Engineer: The surface to be covered is a mostly helical stretch of bacterial GrpE, with nonpolar side chains interspersed among charged ones. The binder is a 63-residue, three-helix miniprotein.

Target sequence: MIKKEKKSKETVQVSNTDELVRVKAQMLRALADYDNLQKRVEKDRSRIEQMALVRVVEKLIPAVDMFLKANEHVKDDGLSLAVNSLLNVLKNEGIVMIQPKEGDGFDENQHEAVEAILDDEKDGLIKEMTMSGWKLNDDYIIRPAKVRVYRKEN

Starting binder: MSERARRLIRALAQTKDPEQFLAQLRENVRRLRERNPDSGDAEIFDALIEQLARAMEEIRALR

Backbone model:
């Protein structure tokens, strides 16, 4: 009888303390879950915004590329100015061309090698760009630039 | 549609209307044809302007 009552008092007091610890832990876990959800929502919003912009750009890029390529031969000042105005609009939204020059280092993240040319002294350098690439800021490669690269012989 | 995409679409419409931008391109090609009537270059740019116009129409349809 006495053992049961003493144990009953200790059990009740331990039970109240354990319940307070459990409720505090549940509250802290709920606050952490809410914070993590807020972070995920913002990340998802940013990603959705980025993908919507990329979708718009992907519809324009083929036409812009073909315009630039055609005007390399014709070299009409009026057409060049109009297309450059369009390029400035894209640049203001963070959409820029990837246009490596001869002698630049090959970067597999921004460039796609379509041909290798033997040159032991210039191994890993770009010989020429065959097609411009496009990126959204420095964060997203819409399309890598296509390049010819120098490679050393084995 | 995101706010950045809407901003891009508005900027591509230049003044108030993307048709004014396309009309300016077509006028530049008309002048090119007058200067170089036998070159075939104007026909190439006409085709490219139509591709650009189609792309802009598809973008407007996303609204």
């Amino acid at each position: 009888m006495i053992k049961k009552e003493k144990k009953s008092k200790e059990t009740v007091q331990v039970s109240n303390t354990d319940e307070l610890v459990r409720v505090k832990a549940q509250m802290l876990r709920a606050l952490a879950d809410y914070d993590n959800l807020q972070k995920r929502v913002e990340k998802d919003r940013s990603r959705i915004e980025q993908m919507a912009l990329v979708r718009v750009v992907e519809k324009l890029i083929p036409a812009v590329d073909m315009f630039l390529k055609a005007n390399e031969h014709v070299k009409d000042d009026g057409l060049s100015l109009a297309v450059n105005s369009l390029l400035n609009v894209l640049k203001n939204e963070g959409i820029v061309m990837i246009q490596p020059k001869e002698g630049d280092g090959f970067d597999e993240n921004q460039h796609e090698a379509v041909e290798a040319i033997l040159d032991d002294e210039k191994d890993g350098l770009i010989k020429e760009m065959t097609m411009s690439g496009w990126k959204l800021n420095d964060d997203y490669i819409i399309r890598p630039a296509k390049v010819r690269v120098y490679r050393k012989e084995n | 549609m995101s706010e950045r995409a809407r901003r891009l679409i508005r900027a591509l419409a230049q003044t108030k209307d993307p048709e004014q931008f396309l009309a300016q391109l077509r006028e530049n090609v008309r002048r090119l044809r007058e200067r170089n009537p036998d070159s075939g270059d104007a026909e190439i740019f006409d085709a490219l302007i139509e591709q650009l116009a189609r792309a802009m129409e598809e973008i407007r349809a996303l609204r």

Analyst: All structures and binding effects here are computed from modelled interfaces, and none is measured. The starting binder has no reliable placement on GrpE.

Engineer: What does the first round, S2T/L8E/F45Y, do to it?

Analyst: It ranks lower, so the start stays. The edits put a charge in helix 1 and a hydroxyl on a helix 3 ring, but neither version docks convincingly, so contacts cannot explain the drop.

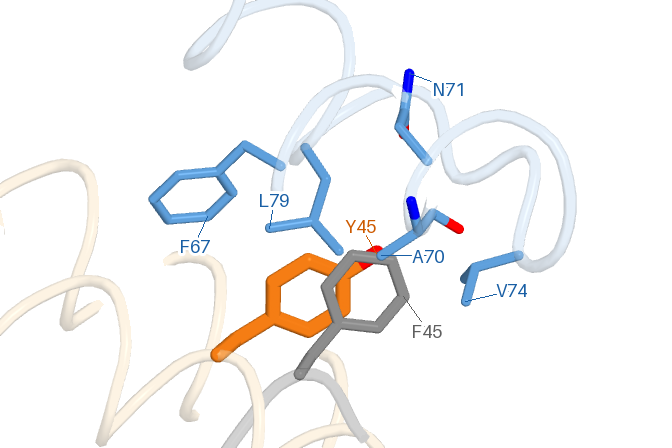
F45Y near target F67, A70 and V74, with the old side chain gray, the new one orange and target residues blue. Each close-up shows one of several predicted models, with close polar atoms joined by dashes; the description keeps to bonds found in a majority of the models.

Engineer: And Q14R/F21E/L32P?

Analyst: Predicted affinity falls, and the start is kept. There is still no trustworthy pose, though a proline and a charge replacing nonpolar residues could destabilize helix 2.

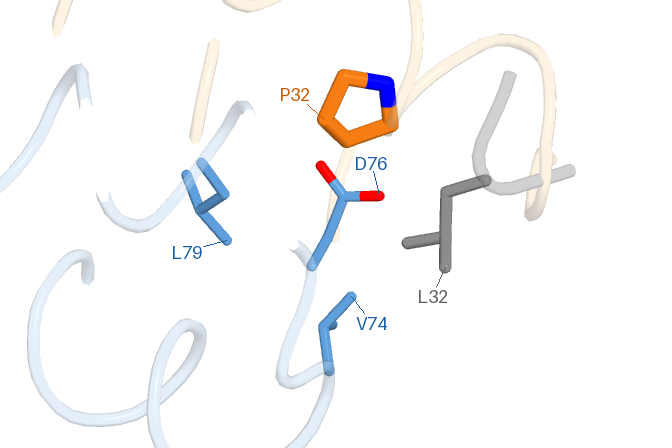
L32P with target V74, D76 and L79.

Engineer: How about L8H/F45M/I49L?

Analyst: It ranks about level with the start, which remains the best design so far. Its placement is just as uncertain.

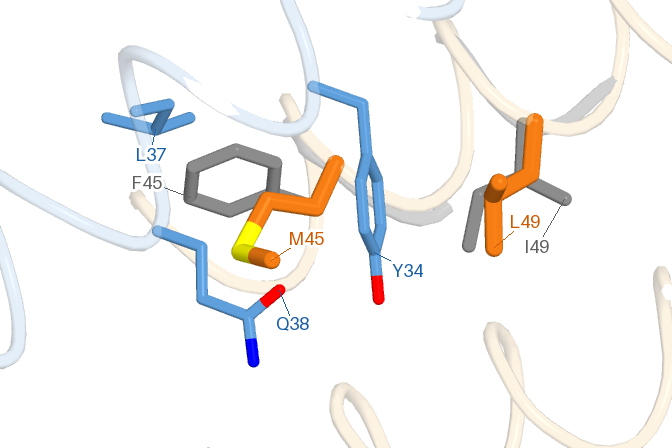
F45M/I49L near target Y34, L37 and Q38, with the old binder laid onto the new pose.

Engineer: What happens with L8F/L48A?

Analyst: This is expected to be a stronger binder, and both edits carry forward. A credible pose appears. In helix 1, binder F8 fills a nonpolar patch made of target L53, V56, V57, L60, V89 and L90, beside E93. In helix 3, binder A48 sits against target M66 and F67. A larger ring in one place and a smaller side chain in the other may let the helices settle together, but their effects cannot be separated.

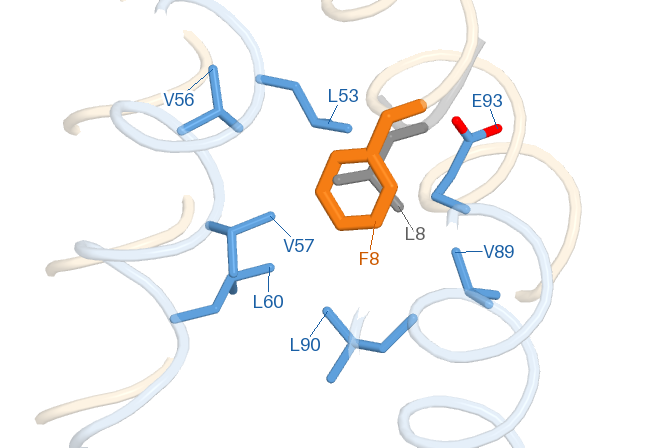
L8F among target L53, V56, V57, L60, V89 and L90.

Engineer: Next is A47Q/Q51E/I59R.

Analyst: Predicted affinity falls sharply, and the edits are dropped. The pose becomes unreliable. Binder A47 only grazed target M66, Q51 lay against target P62, A63 and M66, and I59 against target V56, K59 and L60. Arginine at 59 is a plausible culprit, bringing positive charge to nonpolar residues and a lysine.

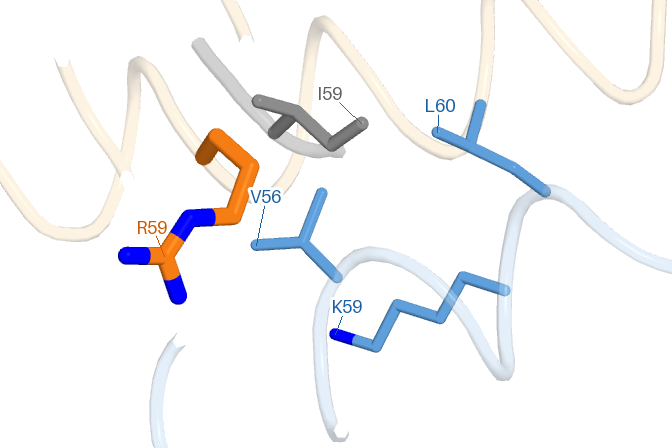
I59R with target V56, K59 and L60.

Engineer: What about D41V/D46E?

Analyst: The pair is inferior by the score and is set aside. Binder residue 41 touches target V74 either way, and 46 has no lasting contact. Elsewhere, binder Q14 gains a hydrogen bond to target S85, while helix 1 loses contacts with target E49, A52 and V56. That loosening may matter, though the edited sites do not explain it.

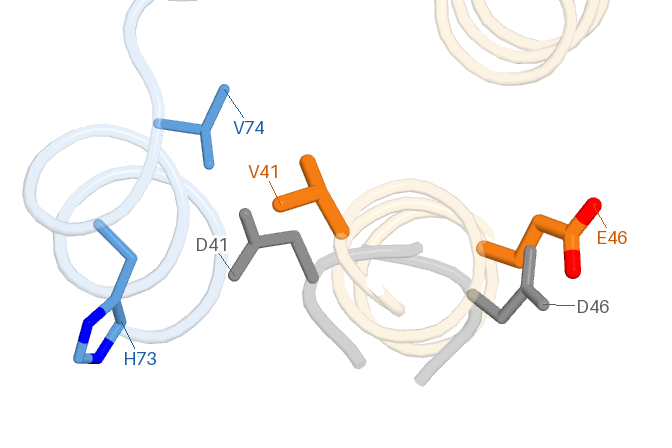
D41V/D46E, with target H73 and V74.

Engineer: Where does L12F/M56L/L62M land?

Analyst: Far higher in the ranking, making it the best design so far. Binder L12 only brushed target L60, L86 and V89, whereas F12 nestles against L60, V64, L86 and L90. The ring seems to fill space that leucine left open. Binder L56 now skims target L60, and M62 rests on target R55 and K59. Binder Q14 hydrogen-bonds to target S85, while R4 and R7 lose polar links to the target, including those to E93. Added packing may outweigh those losses, though the credit belongs to the set.

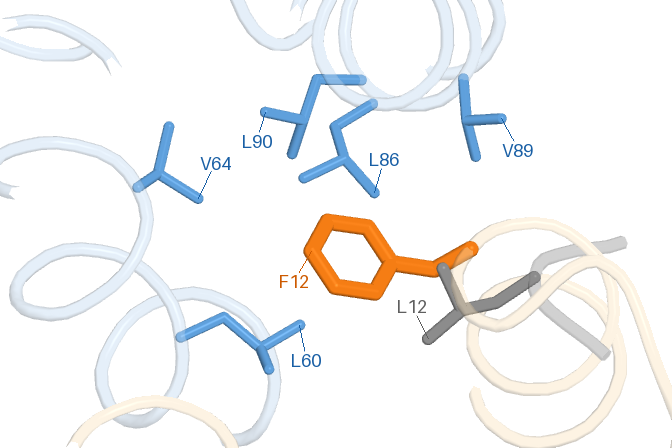
L12F among target L60, V64, L86, V89 and L90.

Engineer: Then N28K/I44M/Q51E?

Analyst: Predicted affinity rises, and all three are kept. Binder I44 touched target A70, and the longer, flexible M44 also reaches K69 and H73. Binder 28 stays on target L79, binder 51 keeps its neighbors, and binder A55 gains target K59. Methionine's reach is a reasonable explanation, but it is not isolated. Q51E also appeared in the round with I59R, so that collapse is hard to blame on glutamate alone.

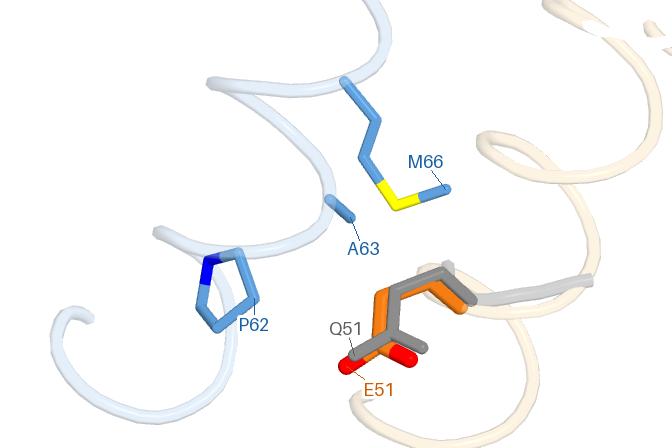
Q51E beside target P62, A63 and M66.

Engineer: How does A47S/A48N/E51Q fare?

Analyst: It is expected to be a much weaker binder and is discarded. No dependable pose remains. Binder A48 sat snugly on target M66 and F67, where a larger, polar asparagine probably fits poorly. Serine replaces only a light touch on target M66, and glutamine at 51 was compatible with docking earlier.

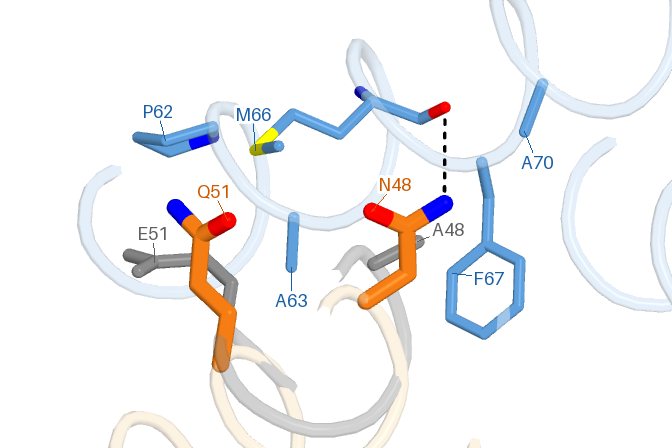
A48N/E51Q with target P62, A63, M66 and F67.

Engineer: And S2T/V29T/D41V?

Analyst: Predicted affinity is essentially unchanged, so nothing is adopted. Binder T2 adds target A52 to its contact with E49, and V41 adds target H73 to V74. Meanwhile binder T29 eases off target L79, and M1 leaves target V56. Small gains and losses may cancel.

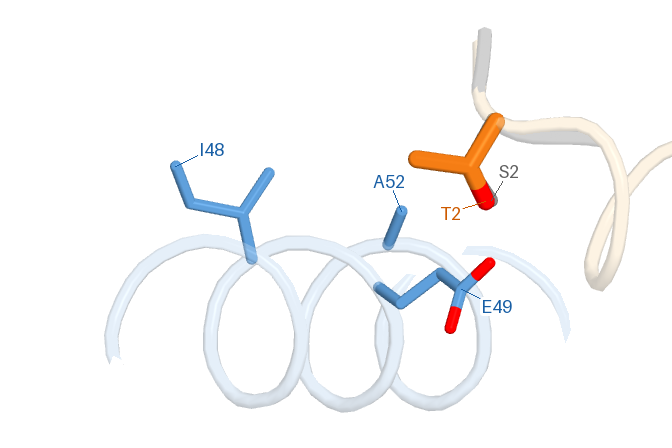
S2T near target I48, E49 and A52.

Engineer: What comes of A11P/F45M/L52V?

Analyst: These edits are expected to hurt badly, and none is kept. The docking turns uncertain. Binder F45 spanned target F67, A70, N71, V74 and L79, while L52 covered target A63 and F67. Methionine lacks the broad ring and valine is shorter than leucine. Proline may also distort helix 1 where binder A11 met target V89. Any of these could contribute.

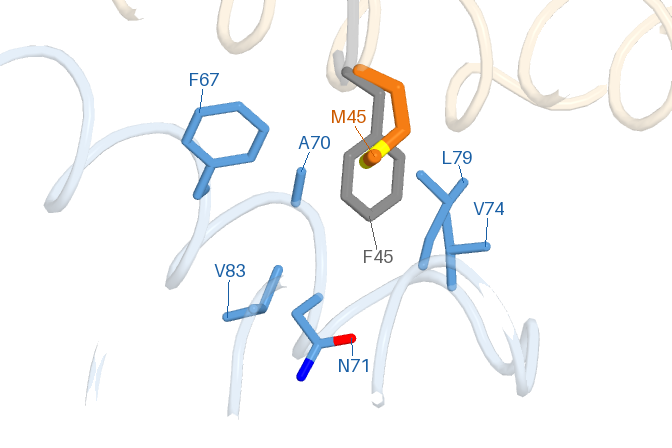
F45M near target F67, A70, V74 and L79, with the variant laid onto the earlier design's pose.

Engineer: What does A5S/F8A do?

Analyst: It ranks far lower and is not retained. Binder A8 only skims target L53 and V89, vacating most of the patch the ring filled, and binder F12 loses target V64 and V89. Binder S5 hydrogen-bonds to the backbone of target A52, and L25 reaches target F67, apparently without compensating. This supports F8 as an anchor, although serine changes alongside it.

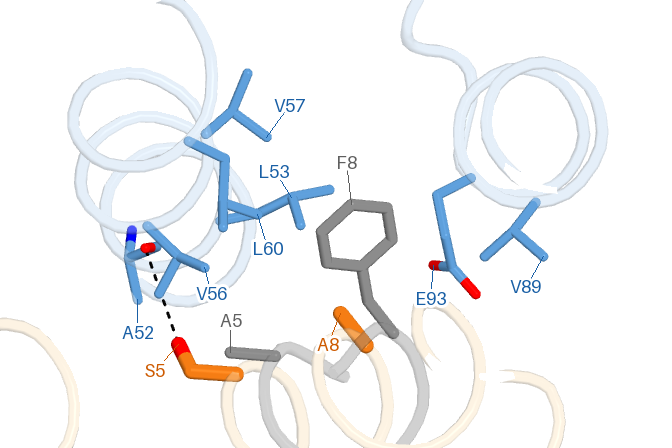
F8A/A5S with target A52, L53, V56, L60 and V89.

Engineer: Now E3P/V29T.

Analyst: By the score it is about equal, and the best design so far stands. Binder P3 grazes target E49, perhaps tolerated because proline disrupts little at a helix's start. Binder T29 again loosens on target L79. Binder L25 gains target F67 while M1 and S2 lose contacts, suggesting that the N-terminal tip matters little.

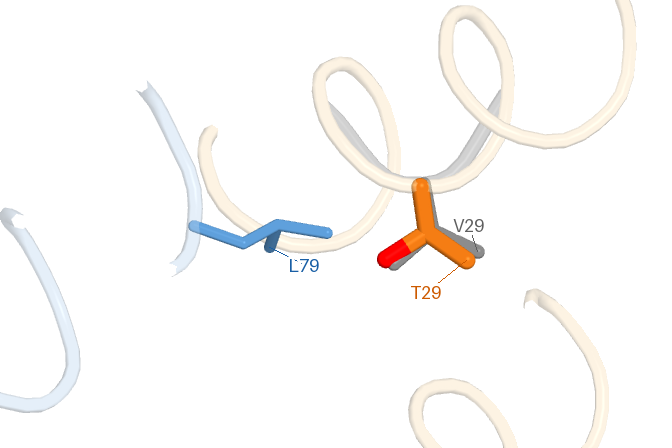
V29T beside target L79.

Engineer: What about F21S/F45H/L52Y?

Analyst: Predicted affinity falls steeply, so these are left behind. The model no longer places the binder with confidence. Binder F21 lay on target L86, and F45 and L52 flanked target F67. Every replacement is more polar, which probably suits this greasy surface poorly, and tyrosine adds bulk too.

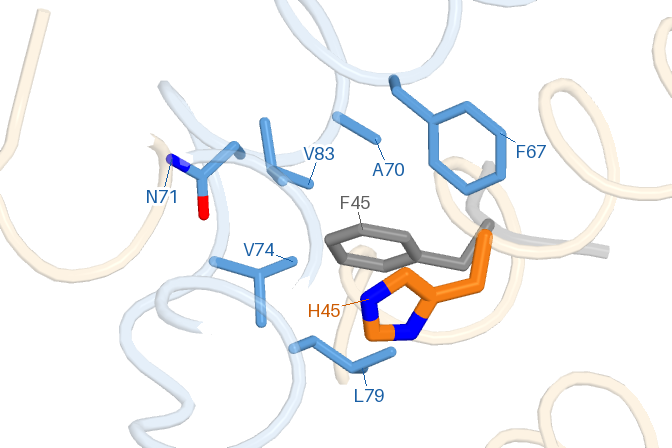
F45H near target F67, A70, V74 and L79, with the variant laid onto the earlier design's pose.

Engineer: And A11R/V29T?

Analyst: The ranking hardly moves, and neither edit is taken up. Binder R11 touches target V89 as alanine did, so this position seems to have room for a long side chain. Binder T29 again barely reaches target L79, while L25 picks up target F67 and K28 target G78.

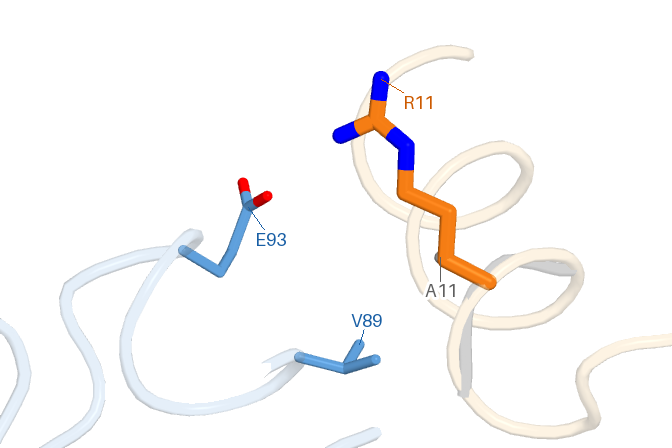
A11R with target V89 and E93.

Engineer: How does A5G/D41S/A55L compare?

Analyst: It is far inferior by the score and is rejected. Binder G5 loses target A52, and glycine tends to loosen helices. Binder S41 adds a hydrogen bond to the backbone of target H73, and L55 adds target A63 to K59 and L60. Yet binder A11 leaves target V89 and E51 leaves target P62. Leucine may wedge the surfaces apart, although the contacts do not settle the cause.

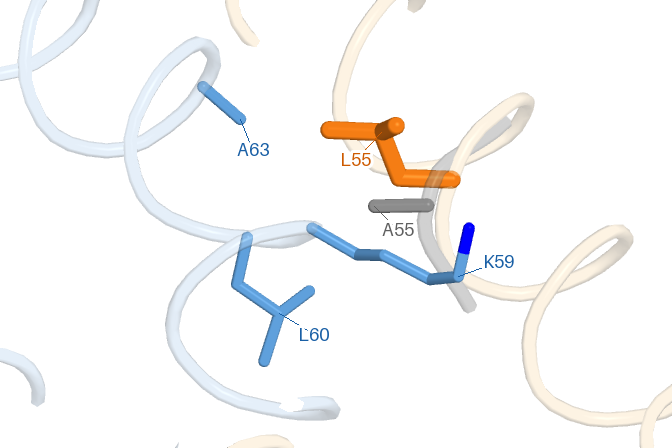
A55L against target K59, L60 and A63.

Engineer: What happens with A5V/R63S?

Analyst: It is expected to bind about as well, so the best design so far stays. Binder V5 extends from target A52 to L53 and V56, but binder M1, S2 and R4 give up packing nearby, which looks like an even trade. Binder 63 has no persistent contact in either form.

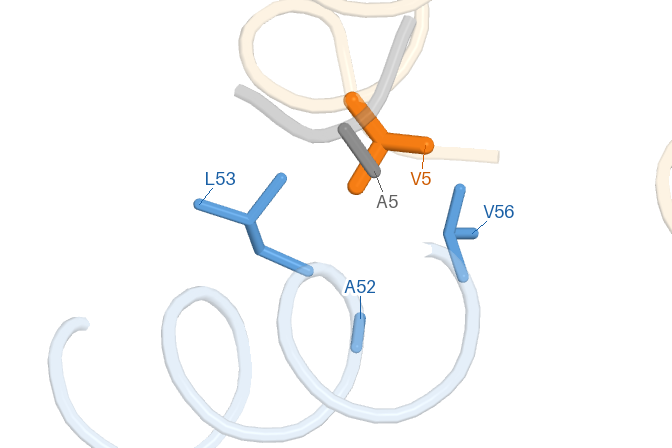
A5V with target A52, L53 and V56.

Engineer: Next, L32V/I49W/L52F?

Analyst: It ranks much lower and does not carry forward. The pose is again doubtful. Binder I49 and L52 both met target F67, and two large rings there may cause crowding. Valine also shortens binder 32, which reached target V74, D76 and L79.

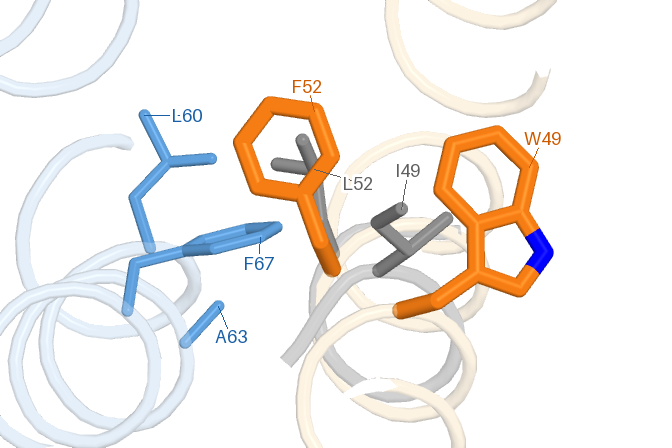
L52F/I49W near target L60, A63 and F67.

Engineer: And F12L/V29L/M44Y?

Analyst: A much weaker binder is expected, with no credible pose, so the edits are dropped. Leucine at binder 12 removes the ring from target L60, V64, L86, V89 and L90. However, earlier designs docked with L12, so a rigid tyrosine by target K69, A70 and H73, or a larger residue against target L79, may share the blame.

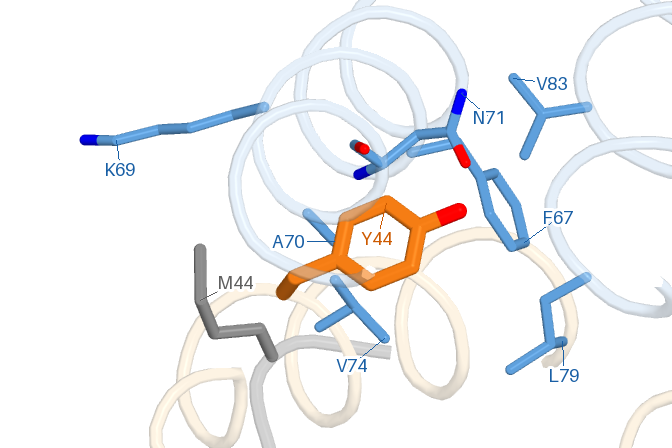
M44Y near target F67, K69, A70 and V74, with the variant laid onto the earlier design's pose.

Engineer: Which design comes out best overall?

Analyst: The one combining L8F/L48A, L12F/M56L/L62M and N28K/I44M/Q51E. It ranks far above the start and has a confidently predicted interface.

Final binder: MSERARRFIRAFAQTKDPEQFLAQLREKVRRLRERNPDSGDAEMFDAAIEELARALEEIRAMR

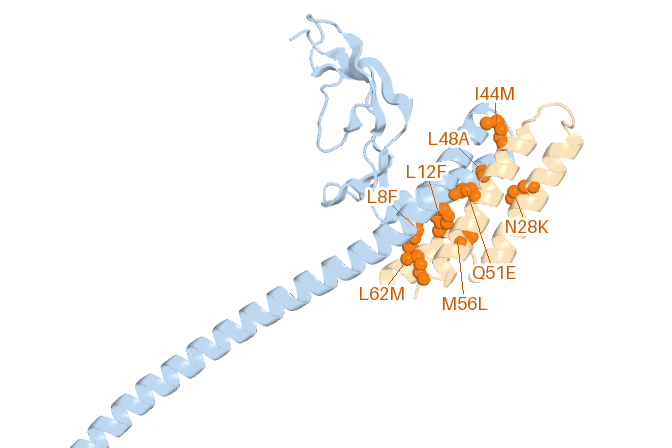
The whole final complex, with the target pale blue, the binder pale orange and side chains that differ from the start as orange spheres.

Engineer: So what does this target want from a binder?

Analyst: The predictions favor closely fitted nonpolar packing in two areas. Binder F8 and F12 put aromatic rings into the patch around target V56, L60, L86, V89 and L90. Around target F67 and toward L79, they favor phenylalanine at binder 45, a small alanine at 48 and medium aliphatic residues at 49 and 52. Binder F21, L32, M44, A55 and I59 extend the packing. Salt bridges line the edges, joining binder R4, R35 and E58 to target E93, D76 and K59 respectively, though no edit tests them directly.

Binder positions 2, 3 and 63 seem tolerant, as do threonine at 29 and arginine at 11. The predictions argue against shrinking the aromatic anchors, placing polar groups on the nonpolar face, adding bulk at 48, 49, 52 or 55, and putting proline within a helix. Because the edits come in groups, each of these position-level preferences remains an inference.